The starting design is a 118-residue nanobody (VHH) directed at a DUF3019 domain-containing protein from Vibrio. Every structure and binding outcome described here comes from prediction, and none has been measured.

Target sequence: MTVPILLALFSLSGQGAVLDTPNYIVDIELHCAEGNVSCDNVTYKGVSKRSSNQIILKGHTLHRSCSDGKTPCQFVGYEFVNGKVQYRVFETGLLQVKNNHGVTLIEEQGQWNYDSTSGKE

Starting nanobody sequence: EVQLQESGGGLVQAGGSLRLSCAASGSLDNVLLMGWYRQAPGKQREVVAVIFSSGLPAYVDSVKGRFTISRDNAKNTVYLQMNSLKPEDTAVYYCNVALNVDRVRSEWGKGTLVTVSS

In silico complex, binder last:
Amino acid sequence: MTVPILLALFSLSGQGAVLDTPNYIVDIELHCAEGNVSCDNVTYKGVSKRSSNQIILKGHTLHRSCSDGKTPCQFVGYEFVNGKVQYRVFETGLLQVKNNHGVTLIEEQGQWNYDSTSGKE
Amino acid sequence: EVQLQESGGGLVQAGGSLRLSCAASGSLDNVLLMGWYRQAPGKQREVVAVIFSSGLPAYVDSVKGRFTISRDNAKNTVYLQMNSLKPEDTAVYYCNVALNVDRVRSEWGKGTLVTVSS
């Protein structure tokens, strides 16, 4: 599978993509040069639909390893850590949150929205 | 410190429209998002719409296609255009700003009441 079109939508100018799940709104912003294989400066902005909770995390692109076990190959999404809690946002639109015991706290399929003309200044 | 002042609430018949405004003042450096929440009697405060610093908006399903959030950066004002209002939209509407100063903080307005009569 080729690298998905989503990489082209995450520009250095703060353009982002929004994942809309049943219970969450998630904004993903990459702060790396376009064309990089990976990025270690990704911002997760999460808004709960059922409470007033908001969370901001820093993270990185997530890749499967190449056959050598070391080189990042297939982009699969983003990963963030909040203390002992792991957040993953997959390019397929799956939001997954697990605690340090491997218990899934959140797992929701969402739909990406990344139309740069939808906001106004 | 940020202060938020909502306006534009009121009584409107079902099917009608209202436009809420929220003027923000104070230090607005490091704004992460601005948004509108609402709280009906006996219910938790819930998100209605947000606009991220990227300019991208997002909405809860119950208001998609009826409500539009926008921001005027020159005036530090966020708006919520509410069309096709339903009695279920009756609530106090709160403006919210999320800031990243030394940690994420939410600042809230005092609220503006929207009543939608059948």

Residues are numbered sequentially along each chain, not by an antibody scheme. The nanobody lies against a set of target strands. In its CDR2, F52 rests on target V18, I25, D27, K45 and V47, S53 hydrogen-bonds to target K45, and L56 covers target G16, A17, V18 and S116. Binder Y37, N96 and S106 hydrogen-bond to target Q54, while binder L32 and V104 lean on target I56. Each variant is built on, and compared with, the working design, meaning the best one so far.

The Y59->W mutant, changed in CDR2, looks like a step backward for predicted binding. Tyrosine and tryptophan both only graze target D20, so the larger ring finds no new partner. Elsewhere, binder S54 gains contacts with target D27 and E29, and binder N100 with target I56. The contacts do not explain the decline.

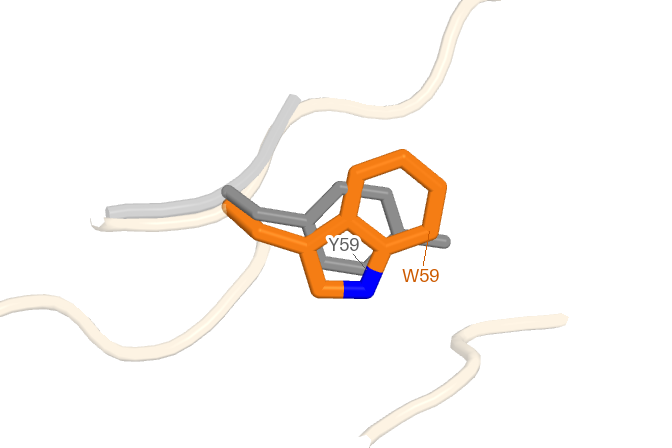
Y59->W, with no target residue near enough to draw; close-ups show old side chains in gray, new ones in orange and target residues in blue. Only one of the repeated predictions is pictured each time, with dashes for its possible hydrogen bonds; a bond that most other predictions lack is treated as absent in the text.

The binder is altered by P57->I in CDR2, and its predicted grip tightens. Proline hardly reaches target N113, whereas isoleucine lies against target T117 and S118. Removing the proline ring may also let the loop settle differently. Binder S54 gains a hydrogen bond to target D27 and contact with E29, as it did with Y59->W, while binder V60 leaves target K49. P57->I enters the working design.

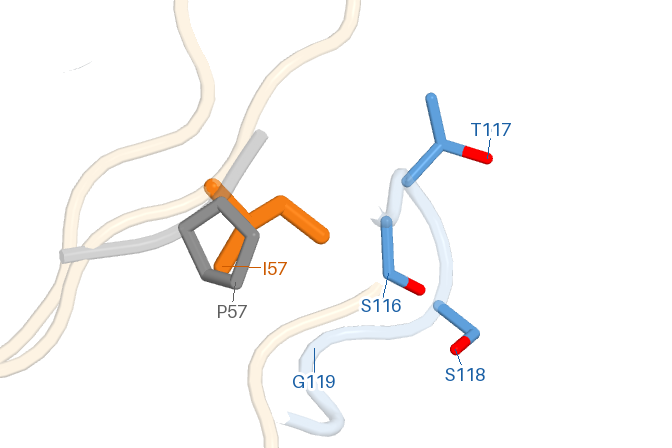
P57->I beside target S116, T117, S118 and G119.

With L32->P in CDR1 and S53->H and G55->S in CDR2, predicted binding falls far below the working design. No reliable pose emerges. Previously, L32 touched target I56, S53 bonded to target K45, and G55 skimmed target S116 and T117. Proline could distort CDR1 and histidine could crowd the lysine, but the effects cannot be separated.

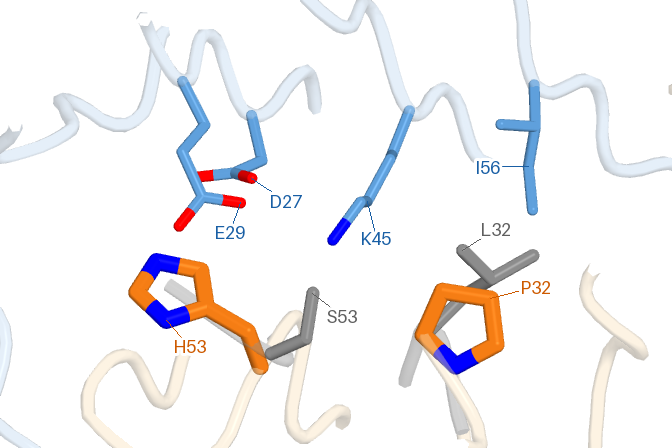
L32->P and S53->H near target D27, E29, K45 and I56.

L56->I sends predicted binding sharply downward. Leucine covers target G16, A17 and V18, and isoleucine keeps the latter two while trading G16 for D115. That small exchange hardly accounts for the loss. Isoleucine branches closer to the backbone, at the beta carbon, which may suit this part of CDR2 poorly.

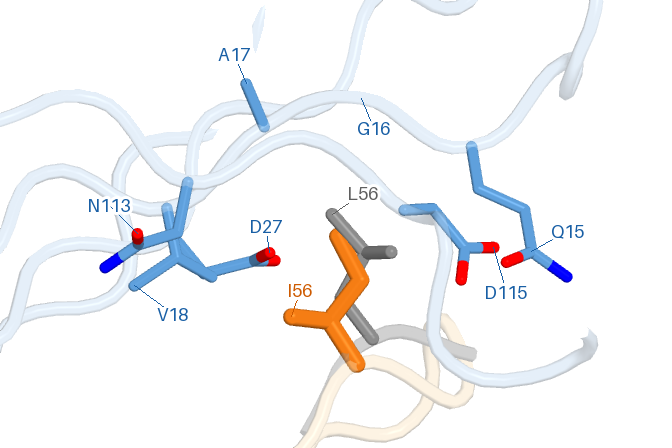
L56->I among target G16, A17, V18, D27 and D115.

The variant combining L56->I with A98->I and V104->I in CDR3 is predicted to be a greatly impaired binder. Here isoleucine 56 keeps all three of leucine's contacts, I98 reaches target Q54, and I104 stays on target I56. Binder L32 gains a backbone hydrogen bond to target K45, but F52 loses target V47 and S54 loses its bond to target D27. L56->I is a sufficient suspect, leaving the CDR3 mutations unresolved.

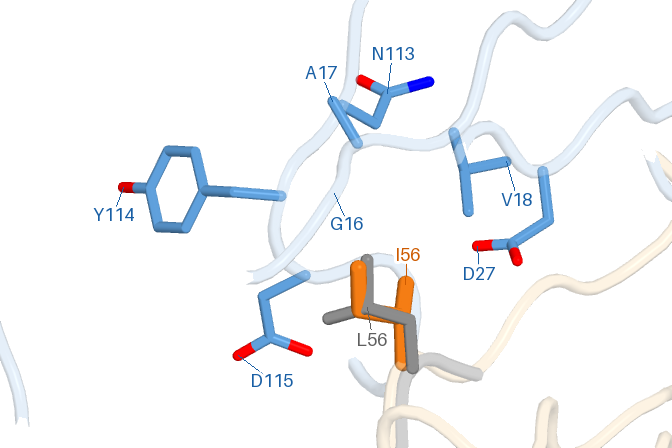
L56->I in the triple variant, near target G16, A17, V18 and D27.

The L32->D, F52->L, A98->Y mutant looks like a long step backward in the predictions. It cannot be placed on the target with confidence. Aspartate puts a charge where leucine met the hydrophobic target I56, leucine replaces the broad ring spanning target V18, I25 and their neighbors, and tyrosine adds bulk beside target Q54. Any of these could contribute.

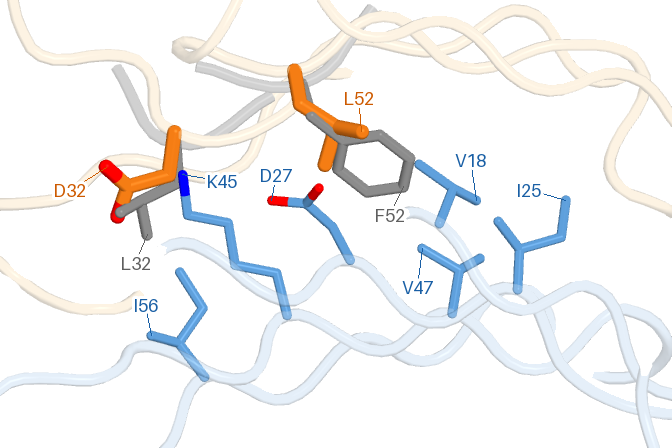
F52->L and L32->D near target V18, I25, D27, K45, V47 and I56.

Altering the binder by G55->Y greatly loosens its predicted grip. Glycine only brushes target S116 and T117, and the tyrosine variant has no dependable pose. A bulky, rigid ring may be hard to accommodate at this point in the loop.

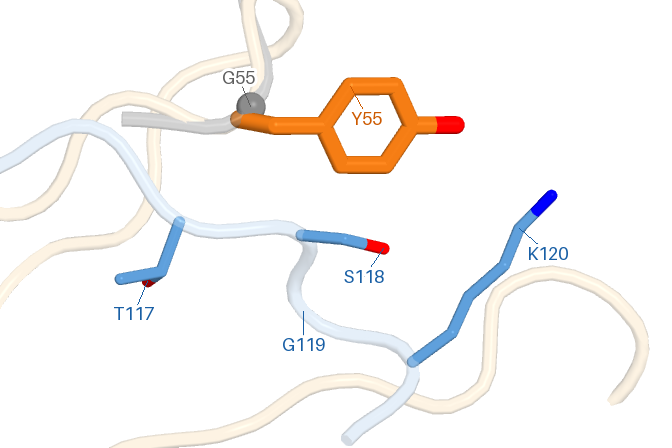
G55->Y beside target T117, S118, G119 and K120.

With S54->A, predicted binding is far down against the working design. Serine hydrogen-bonds to target D27 and touches E29, while the alanine variant yields no trustworthy placement. Since only a hydroxyl is removed, a hydrogen-bond donor at this acidic patch appears important.

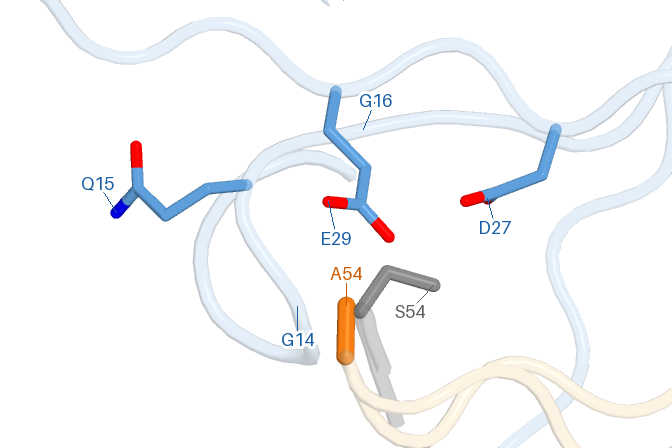
S54->A near target Q15, G16, D27 and E29.

For L32->V, F52->Y and S54->R together, the predicted direction is steeply downward. The binding mode becomes uncertain. Arginine might seem a match for target D27 and E29, but it is much longer than the serine that sat there. The shorter side chain at binder 32 and the extra hydroxyl at 52 are also possible causes.

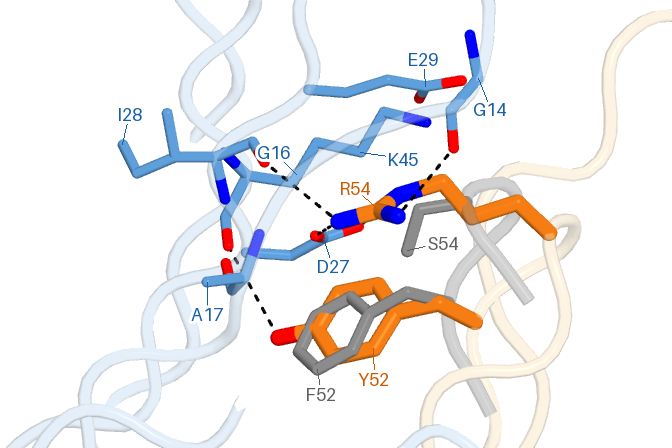
S54->R and F52->Y near target D27, I28, E29 and K45.

The variant carrying L32->Y, L33->F and G55->V is computed to be a much poorer binder. No convincing complex forms. Two aromatic rings enter CDR1, where L32 met target I56 and L33 only grazed target V47 and Q54, and a branched residue replaces the CDR2 glycine. Crowding is plausible but cannot be assigned to one site.

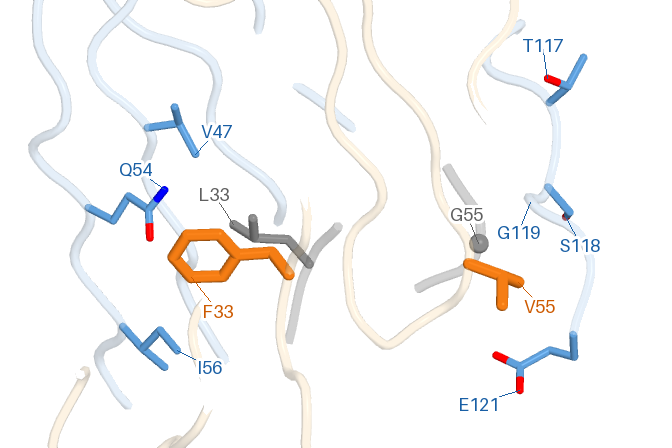
G55->V and L33->F with target V47, Q54, I56, T117 and S118.

The S54->P mutant looks like a major setback for predicted binding. Its pose is unresolved. Like alanine, proline lacks the hydroxyl that bonds to target D27, and it also constrains the backbone. Both results point to a need for serine's small polar side chain.

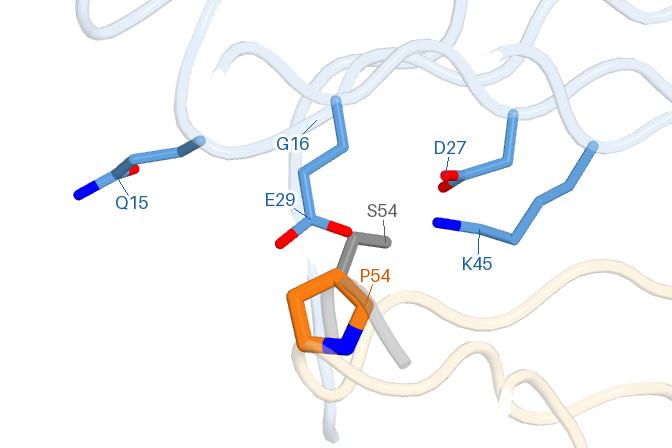
S54->P laid onto the earlier design's pose, near target D27, E29 and K45.

The binder is altered by L32->I, F52->H and I57->L, and its expected hold weakens greatly. No pose is well supported. The isomer swaps affect contacts with target I56, T117 and S118, while histidine puts a smaller, more polar ring over target V18, I25 and V47. That seems the harshest change, although it is not isolated.

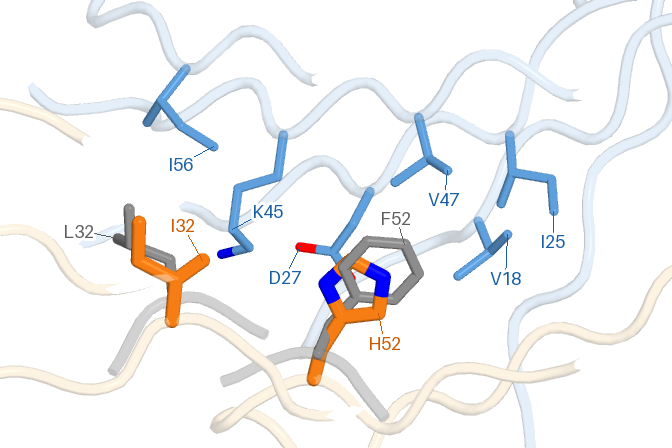
F52->H and L32->I laid onto the earlier design's pose, near target V18, I25, V47 and I56.

S53->L leaves predicted binding well below the working design, by a large margin. Leucine cannot accept the hydrogen bond that serine takes from target K45, and the variant finds no secure pose. Together with the earlier variant containing S53->H, this suggests that the site wants a small polar residue.

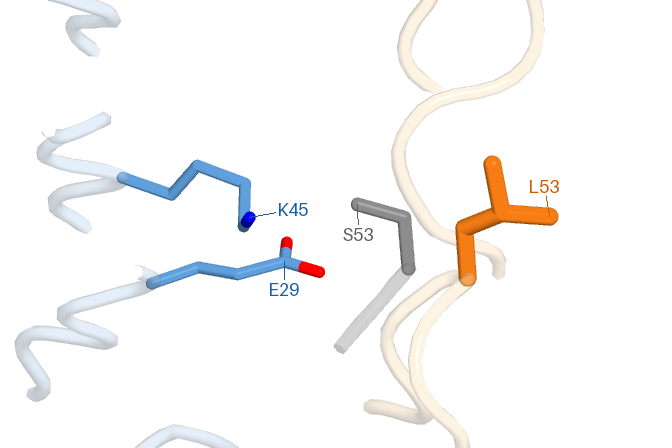
S53->L laid onto the earlier design's pose, beside target E29 and K45.

S106->D in CDR3 moves predicted binding strongly downward. Serine hydrogen-bonds to target Q54, whereas the aspartate variant has no reliable placement. Aspartate can also bond to glutamine, so the cost may lie in bringing a negative charge into this neutral contact.

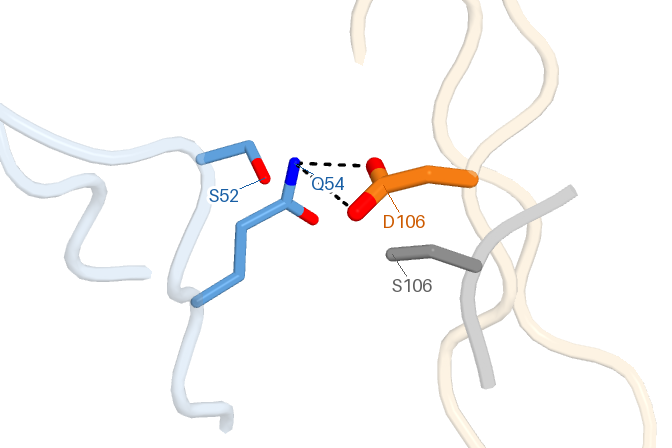
S106->D beside target S52 and Q54.

The variant with L33->I, G55->R and A98->L is predicted to be an improved binder. Binder I33 now rests on target K45, V47 and I56, and L98 fills space against target Q54 and I56, where the old residues made only glancing contact. R55 has no consistent partner, but shows that glycine is not essential there. Binder R45 gains a backbone hydrogen bond to target S52, and binder V47 meets target I25, while binder F52, V104 and W108 each lose a contact. Better hydrophobic packing is a likely explanation, though no mutation can be credited alone. All three are carried forward.

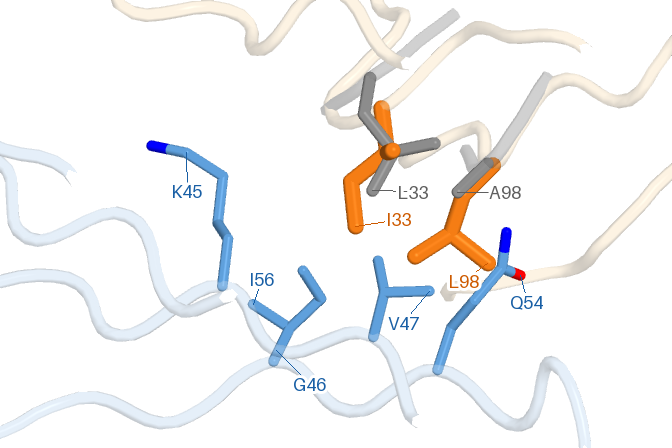
L33->I and A98->L against target K45, V47, Q54 and I56.

The L56->V mutant looks like a step back in modelled binding. Leucine now covers target G16, A17, V18 and D115, and the shorter valine keeps only G16 and V18, although binder F52 regains target V47. Like isoleucine, valine is beta-branched, which strengthens the suspicion that this shape fits poorly.

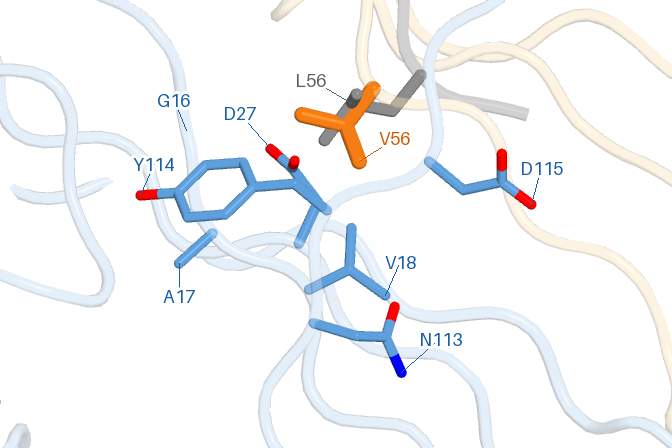
L56->V near target G16, A17, V18 and D115.

Altering the binder by L56->R tightens its predicted grip. Arginine keeps the contacts with target G16, A17 and V18 and trades D115 for S116. It adds a salt bridge to target D27 and a hydrogen bond to the backbone of target I28, and binder W108 returns to target S52. The long aliphatic stem apparently does leucine's job while the charged tip reaches new partners. L56->R joins the working design.

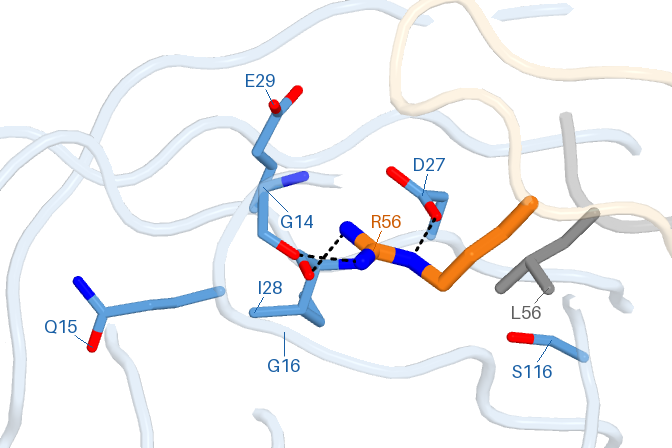
L56->R among target G16, D27, I28, E29 and S116.

With R56->T, predicted binding is down relative to the working design. Threonine touches target G16 and V18 and hydrogen-bonds to D27, but gives up the salt bridge, the bond to I28 and the contacts with A17 and S116. Binder F52 recovers target V47 as W108 leaves target S52. A short, neutral, beta-branched residue seems unable to match arginine's reach and charge.

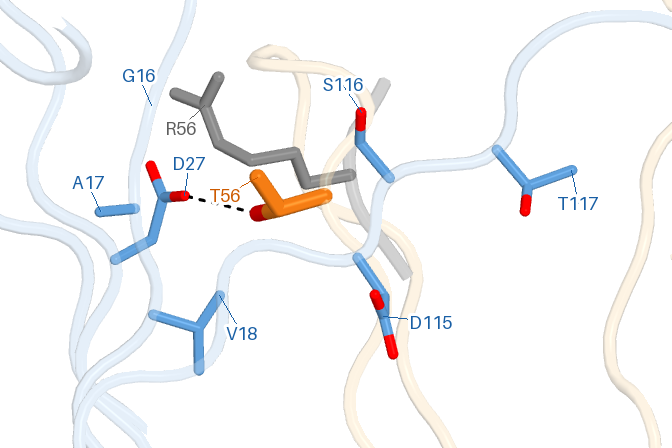
R56->T near target G16, A17, V18, D27 and S116.

S106->H moves predicted binding in neither direction to any clear degree. Serine by now scarcely meets target Q54, while histidine both lies against it and hydrogen-bonds to it. Binder F52 regains target V47, but binder Y37 and R45 lose target S52, and binder V47 loses target I25. These changes may cancel, and the working design keeps serine.

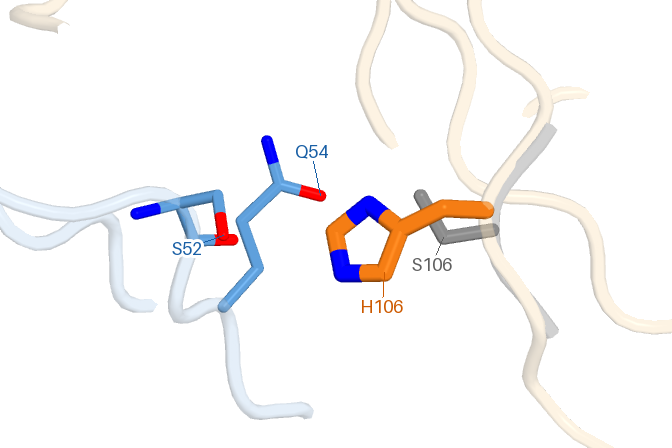
S106->H beside target S52 and Q54.

The best design overall carries L33->I, G55->R, L56->R, P57->I and A98->L. It has a confidently modelled interface and is predicted to bind far better than the start.

Final nanobody sequence: EVQLQESGGGLVQAGGSLRLSCAASGSLDNVLIMGWYRQAPGKQREVVAVIFSSRRIAYVDSVKGRFTISRDNAKNTVYLQMNSLKPEDTAVYYCNVLLNVDRVRSEWGKGTLVTVSS

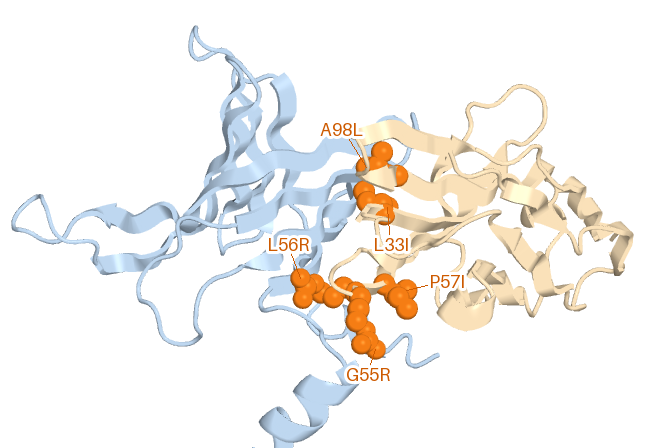
The whole final complex, with the target pale blue, the binder pale orange and side chains that differ from the start as orange spheres.

The predictions favor a binder whose CDR2 matches the mixed charged and hydrophobic face of this target. Binder positions 53 and 54 want small hydroxyl side chains, one for target K45 and the other for target D27. Position 56 does best with arginine, which covers target G16 to V18 and pairs with D27. Isoleucine is preferred to proline at 57, where the final contact is a backbone hydrogen bond with target S116. F52 over target V18 and I25 and L32 on target I56 appear worth keeping, although each was changed only in combination.

Around target V47, Q54 and I56, the predictions favor aliphatic residues at binder 33 and 98, introduced together, alongside the hydrogen bonds from binder Y37 and N96 to target Q54. They argue against beta-branched residues at binder 56, loss of either CDR2 hydroxyl at 53 or 54, tyrosine at 55, tryptophan at 59 and a negative charge at 106, where neutral serine and histidine serve about equally well.